User: A phenylalanine with an aspartate right beside it marks this site on a Rhodococcus GreA/GreB family elongation factor. What does a nanobody need to engage it?

Target: MAESDASKTNDRDIAGPGSAVTVMFDGDEKDVDTFVLVEHAMESSGRTCSTASPLGAALDGSRVRDVRTYSLPSGAESTVTILGITWP

Starting nanobody: QVQLVESGGGSVQAGGSLRLSCAASGKTSRLKAFGWFRQAPGKEREGVAALSLVIDETYYADSVKGRFTVSLDNAKNTVYLQMNSLKPEDTALYYCAASLRASLWDLGKPDRSYWGQGTQVTVSA

The two are predicted to dock like this:
Amino acid sequence: MAESDASKTNDRDIAGPGSAVTVMFDGDEKDVDTFVLVEHAMESSGRTCSTASPLGAALDGSRVRDVRTYSLPSGAESTVTILGITWP
Amino acid sequence: QVQLVESGGGSVQAGGSLRLSCAASGKTSRLKAFGWFRQAPGKEREGVAALSLVIDETYYADSVKGRFTVSLDNAKNTVYLQMNSLKPEDTALYYCAASLRASLWDLGKPDRSYWGQGTQVTVSA
Repeated sequence: MAESDASKTNDRDIAGPGSAVTVMFDGDEKDVDTFVLVEHAMESSGRTCSTASPLGAALDGSRVRDVRTYSLPSGAESTVTILGITWP
Repeated sequence: QVQLVESGGGSVQAGGSLRLSCAASGKTSRLKAFGWFRQAPGKEREGVAALSLVIDETYYADSVKGRFTVSLDNAKNTVYLQMNSLKPEDTALYYCAASLRASLWDLGKPDRSYWGQGTQVTVSA
């Protein structure tokens, strides 16, 4: 099974636990940041993002140029554009 | 256009507890992070505790881990700092900060945070 995008998922092209994901919030070029996705929260450094969190859930499984939405606890929705994905 | 008002400060003997509150008002729906900072006389302001609503994480300075707890009441737009087992070195003016940015690294930067006016905590031996 070699040639469909679904059957040939390239781990380097898809955000997942272990990847560093660079994002732009709400289309604002001045609000760009990078988070390392993790499966479970570790001692926080402000640089990791659990896949269970609002942002992490939106980033998990994403590709560069995707626009994803997530909800804040207030009920407000925010968007994030994936600018880059880096695997170690 | 966010205002933060701290309360709950005061004087307490070492070993005691205090609970600080920070009520947020204004355009609060897009706030992504809250934190508590403190500044003792003659020292730089330092981060004490923070939480991110977006990455669902908390941060504590090593000097307060196990003694302080940060939490949020979404219904009241109020963040709390529960301070237990207080020590004289916890004496400081405590500030609430809030940010529109998701990263806790940006919380506390002057141009990226809203700040309260501070509430004094004094812990006597």

Model: That pair is target F25 and D26. The structures and outcomes here are a model's predictions, plausible but unverified by measurement. Numbering is sequential along each chain, with no antibody scheme. Changes are always in the binder, and each design builds on the best so far, the parent sequence.

User: In CDR1, R30 and K32 form salt bridges with target D26; R30 also bonds to E77's backbone, and K32 rests on F25. In CDR2, E57 hydrogen-bonds to target S44 and T48. Do R30H, K32Y and E57M favour complex formation?

Model: They are predicted to disfavour it. Y32 hydrogen-bonds to target D26 and S78, while H30 and M57 make only glancing contact. Neutral side chains probably compensate poorly for the lost charge pairing.

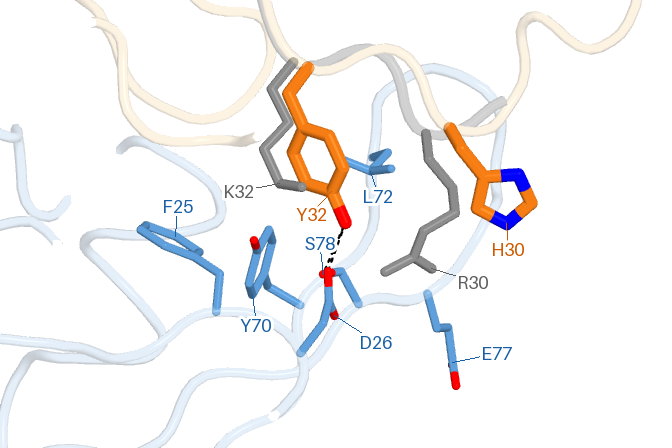
K32Y and R30H near target F25, D26 and S78, with old side chains gray, new ones orange and target residues blue. The close-ups each come from a single predicted structure, whose polar contacts are dashed; some don't hold up in repeat predictions, and the text doesn't count them.

User: V54, in CDR2, lies against target L55 and Y70. Are K32R and V54I beneficial, detrimental or neutral?

Model: Detrimental, in the model. R32 pairs with target D26 and D31, and I54 reaches F25, but CDR1 loses its bonds to target S74 and E77. The larger residues may nudge that loop out of place.

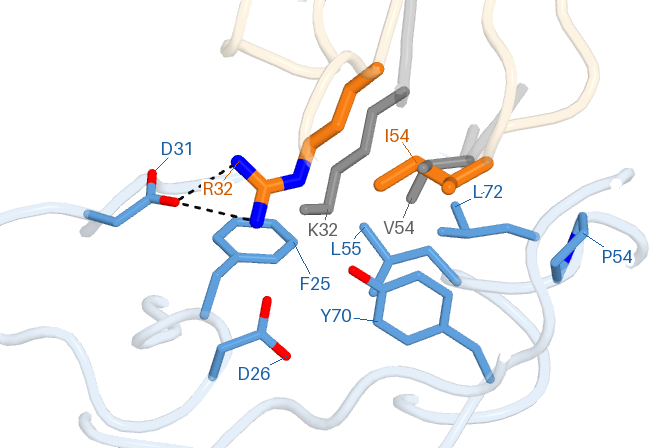
V54I and K32R near target F25, D26 and L55.

User: In CDR3, R101 pairs with target D31, and S103 touches F35. How do K32M, R101F and S103N affect engagement?

Model: Predicted engagement weakens sharply. M32 rests on target L72, F101 lies against D31, and N103 grazes D33. Removing positive charges from an acidic patch is the likely cost.

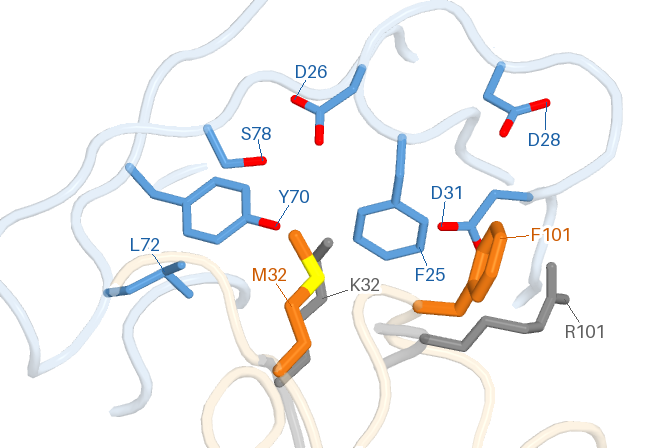
K32M and R101F near target D26 and D31.

User: D106, also in CDR3, sits close to target D33. With S103G and D106Y, is the binder less sticky?

Model: No, it is predicted to be stickier, and this becomes the parent sequence. G103's backbone hydrogen-bonds to target D31, while Y106 has no steady partner. Relief of repulsion or a closer backbone approach could explain the gain.

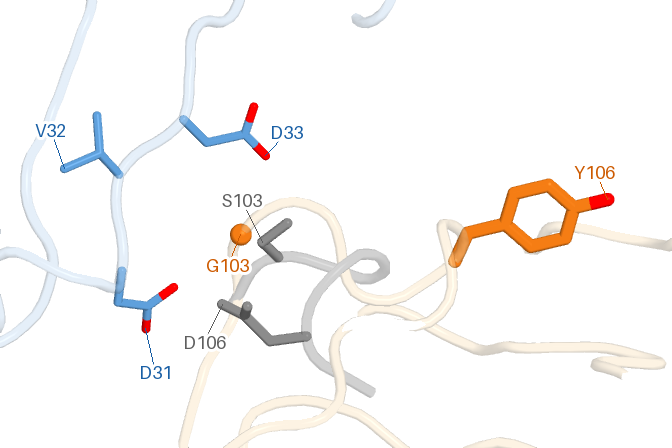
S103G and D106Y near target D31 and D33, with the old binder laid onto the new pose.

User: S29 has a backbone bond to target S74, while A102 touches F25 and bonds to D31. What do S29D, K32R and A102G do to affinity?

Model: Predicted affinity decreases. The backbone bonds survive and R32 still pairs with target D26, but neither R32 nor G102 touches F25. Uncovering that ring may contribute.

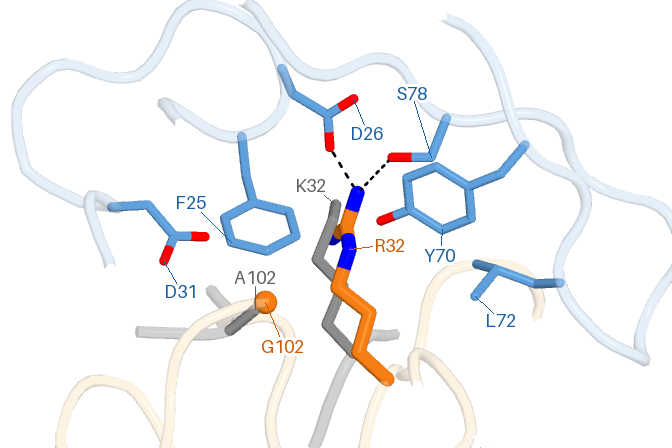
K32R and A102G near target F25, D26 and D31.

User: V54 now sits against target F25 and Y70, and G103 bonds to D31. Is the complex favoured by V54P and G103A?

Model: Its predicted formation is essentially unaffected, so the parent sequence stays. P54 keeps those aromatic neighbours and adds target L72; A103 keeps the backbone bond. Both small nonpolar replacements appear to fit.

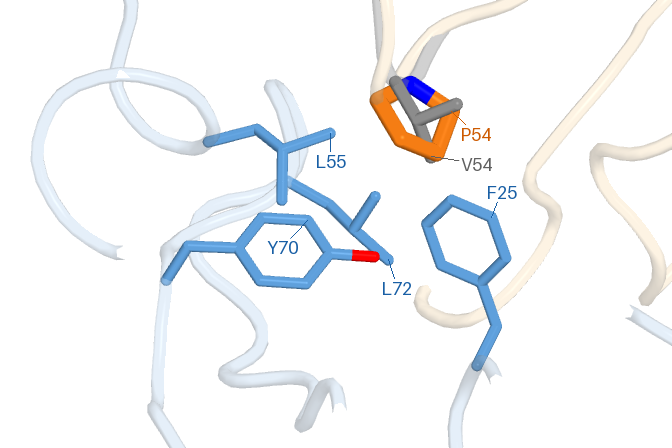
V54P near target F25, Y70 and L72.

User: K32 still contacts target F25 and D26. Which label suits K32T with V54R?

Model: Strongly detrimental, by prediction. T32 has no lasting contact, and R54 pairs with target D31 but leaves Y70. Threonine is probably too short and uncharged to replace lysine, and arginine may suit the greasy patch poorly.

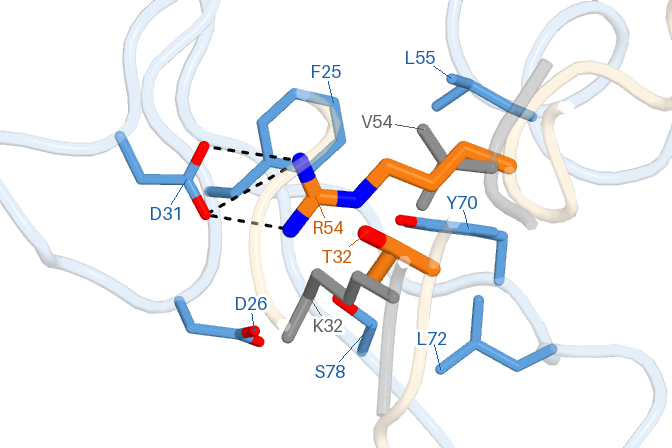
V54R and K32T near target F25, D26 and D31.

User: In CDR2, L53 leans on target P73, and Y59 has no steady partner. How do L53Y and Y59Q alter engagement?

Model: Modelled engagement is about the same, and neither is kept. The pose shifts, but Y53 still covers target P73 and Q59 stays free. Either leucine or a ring seems able to lie against that proline.

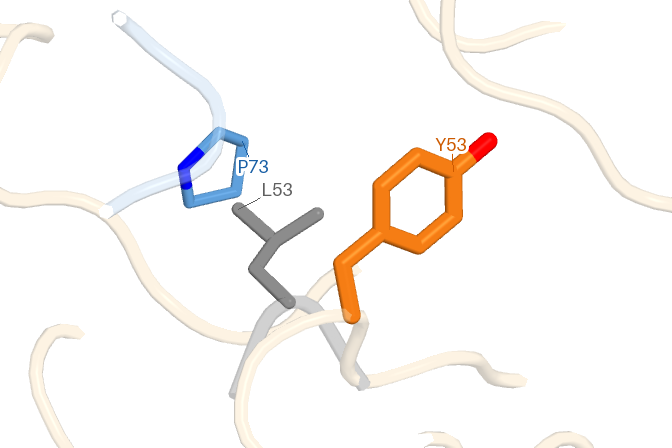
L53Y beside target P73, with the old binder laid onto the new pose.

User: R112, in CDR3, grazes target D28. Do L53I, G103E and R112K make the binder less sticky?

Model: Yes, far less in the prediction, which finds no reliable pose. Glutamate near target D31 and D33 could be repelled, but without trustworthy contacts that remains a guess.

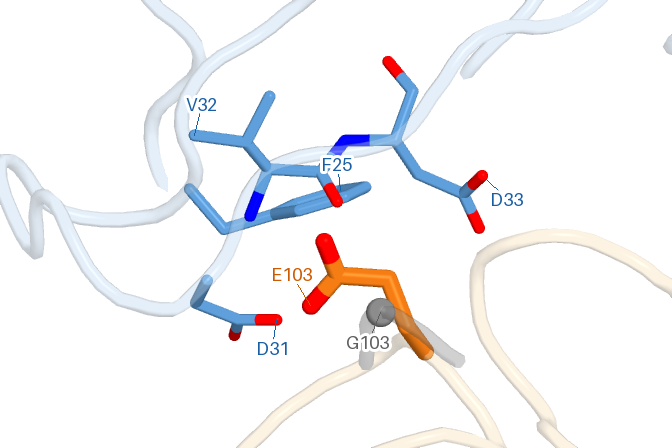
G103E near target D31 and D33, with the variant laid onto the earlier design's pose.

User: S29 bonds to target S74, while R101 now pairs with D28 and lies along K30 and D31. How does affinity respond to S29K and R101G?

Model: It is expected to decrease. K29 keeps the backbone bond, but G101 only brushes target D31. Losing the long, positive side chain probably matters, even though binder R112 picks up a salt bridge to D31.

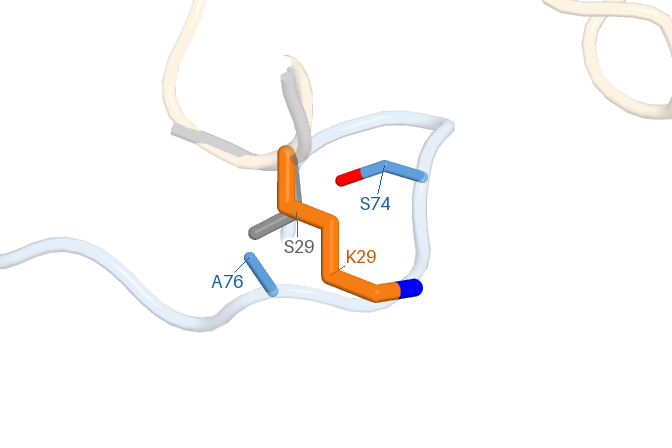
S29K near target S74 and A76.

User: L104, in CDR3, has no steady partner. Do K32E, V54I and L104I favour the complex?

Model: The model strongly disfavours it. The pose shifts, E32 turns to target Y70 and L72, I54 trades F25 for L55 and L72, and I104 stays free. Repulsion between E32 and target D26 is a plausible cause.

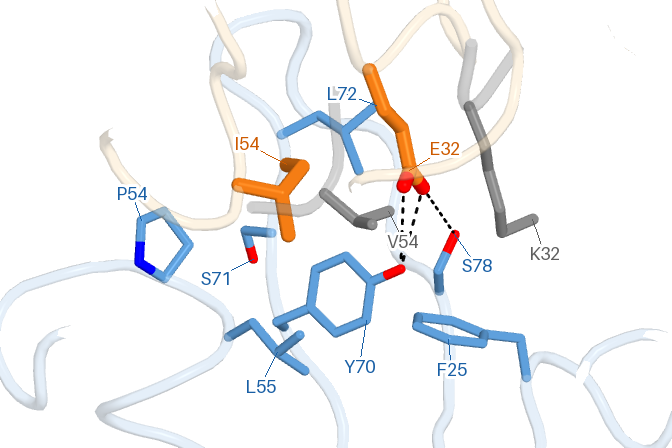
V54I and K32E near target F25, L55 and Y70.

User: A102 touches target F25 and bonds to D31. Are A102F and L104R beneficial, detrimental or neutral?

Model: The prediction is detrimental. F102 spreads over target F25, D33 and F35, and R104 pairs with D33 but approaches the positive R47. Repulsion or crowding may outweigh the added contact.

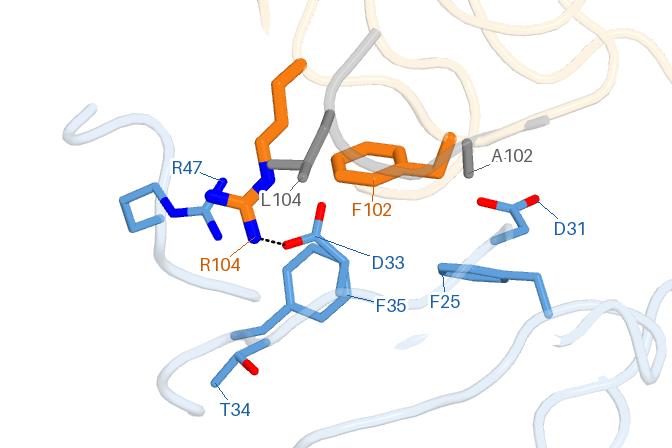
A102F and L104R near target F25, D33 and R47.

User: At those positions beside target F25, how do K32T and A102M affect engagement?

Model: It weakens greatly in the model, and the pose shifts. M102 touches target F25 but loses the backbone bond to D31, while T32 again has no partner. Both K32T designs fare very poorly, which suggests the lysine matters.

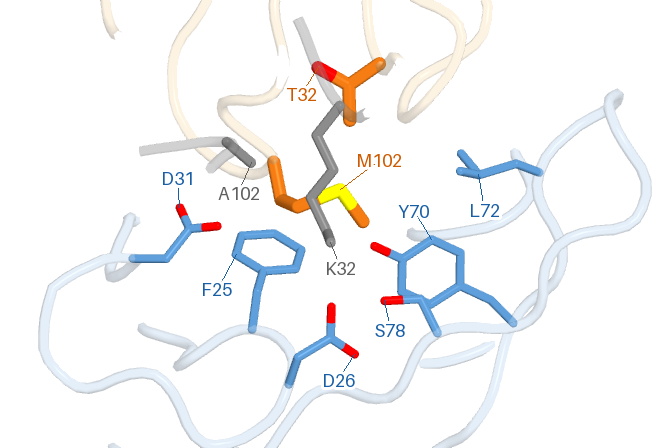
A102M and K32T near target F25, D26 and D31.

User: E57 now only skims target R47 and T48. Do E57Q and A102G leave the binder less sticky?

Model: No, the model makes it stickier, giving a new parent sequence. Q57 lightly touches target S44, G46 and T48, G102 keeps the D31 bond, and CDR2 gains contact with target L55. Better seating may explain it. A102G also appears in an earlier, poorer design, so its effect may depend on its companions.

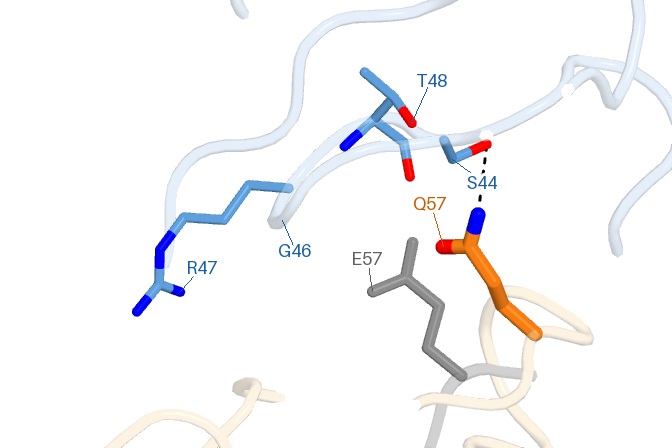
E57Q near target S44, G46 and T48.

User: S29 bonds to target S74, V54 touches F25 and Y70, and L104 now meets D33, F35 and R47. What happens to affinity with S29D, V54M and L104I?

Model: No discernible effect is predicted, so none is carried forward here. D29 adds target A76 and M54 adds packing on F35 and L55, while I104 keeps only the backbone bond to D33. Gains and losses may cancel.

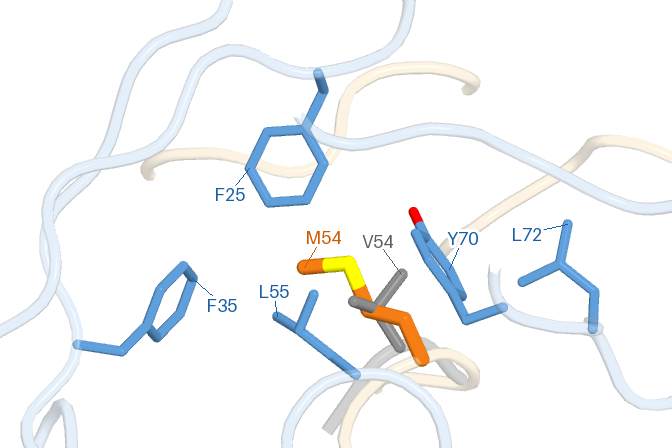
V54M near target F25, F35, L55 and Y70.

User: D56, in CDR2, grazes target S53 and P54, and R112 grazes D28 and K30. Is complex formation favoured by S29D, D56F and R112Y?

Model: Favoured, by prediction, and this becomes the parent sequence. F56 settles on target S53 and P73, D29 touches A76, and Y112 has no steady partner. A ring against proline is a plausible gain, though no design isolates it.

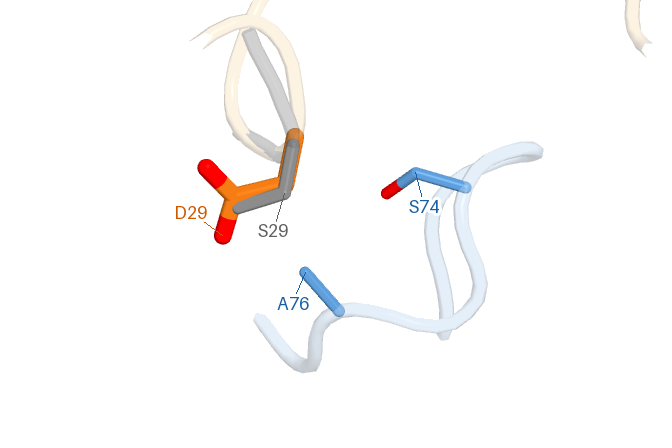
S29D near target S74 and A76.

User: L31 brushes target L72, V54 touches F25 and L55, and I55 touches F35 and C49. How would you label L31F, V54M and I55T?

Model: Beneficial in the model, making this the parent sequence. M54 spans target F25, L55 and Y70 and bonds to L55's backbone. T55 rests on C49 and L55, while F31 remains peripheral. Methionine may fill the patch better alongside a smaller neighbour, since the earlier V54M design, retaining I55, shows no gain.

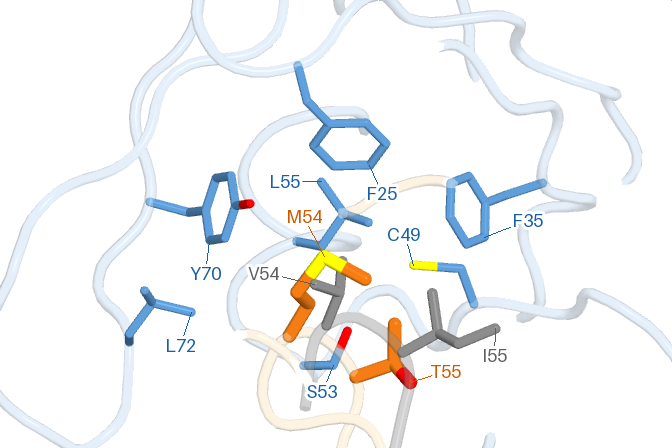
V54M and I55T near target F25, C49, L55 and Y70.

User: D29 and G102 make backbone bonds to target S74 and D31, respectively. How do D29N and G102E alter engagement?

Model: Predicted engagement falls steeply. N29 keeps its bond, but E102 loses the one to D31 and lies against target F25 and F35, near D33. Binder R101's salt bridge to D31 also disappears. Like-charge repulsion probably unsettles CDR3.

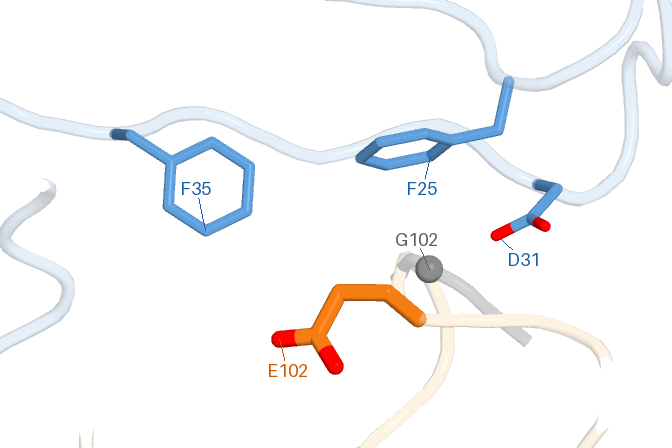
G102E near target F25, D31 and F35.

User: Q57 bonds to the backbone of target M42 and S44, and K109, in CDR3, has no steady partner. Is the binder less sticky with Q57E and K109P?

Model: No, it is predicted to be about equally sticky, and the parent sequence stays. E57 hydrogen-bonds to target T48 instead, and P109 stays free. Either polar side chain seems acceptable at 57.

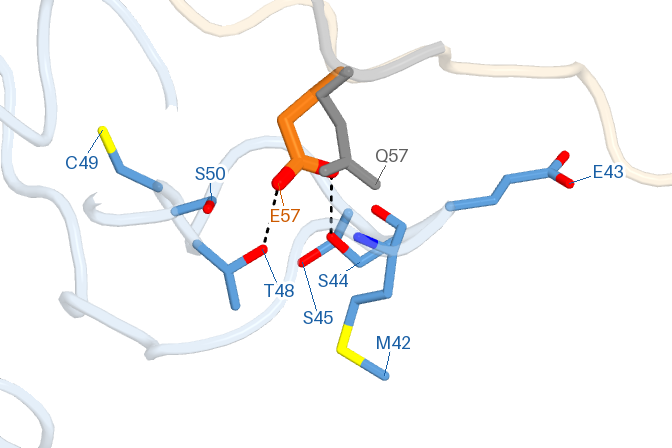
Q57E near target M42, S44 and T48.

User: Which design is best overall?

Model: The one carrying S29D, L31F, V54M, I55T, D56F, E57Q, A102G, S103G, D106Y and R112Y. Its predicted binding is far better than the starting nanobody's, with a confidently modelled interface.

Final sequence: QVQLVESGGGSVQAGGSLRLSCAASGKTDRFKAFGWFRQAPGKEREGVAALSLMTFQTYYADSVKGRFTVSLDNAKNTVYLQMNSLKPEDTALYYCAASLRGGLWYLGKPDYSYWGQGTQVTVSA

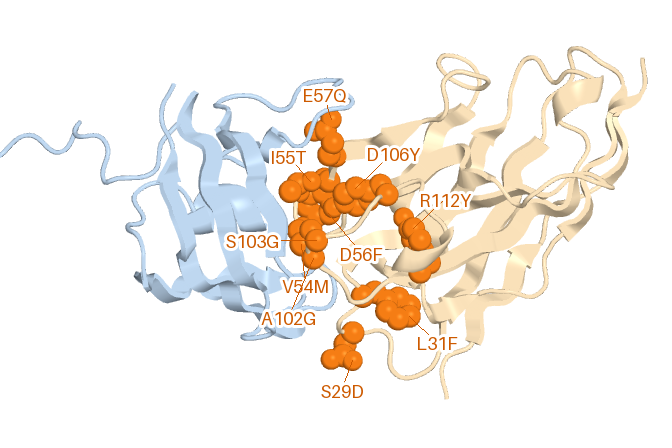
The whole final complex, with the target pale blue, the binder pale orange and side chains that differ from the start as orange spheres.

User: So what does this target want from a binder?

Model: The predictions favour positive side chains facing its aspartates: K32 against target D26, and R101 against D31. Every design replacing either fares worse, even with arginine at 32, although other changes always accompany them.

In CDR2, they favour a nonpolar residue at 54 covering target F25, L55 and Y70, with methionine beside T55 in the best design. Hydrophobic residues at 53 and 56 lie against target P73, and a polar residue at 57 reaches the S44 region. In CDR3, small residues at 102 and 103 bring the backbone to target D31.

They argue against acidic side chains at 32, 102 and 103, and probably 106, against bulk at 102, and against arginine at 54 or 104.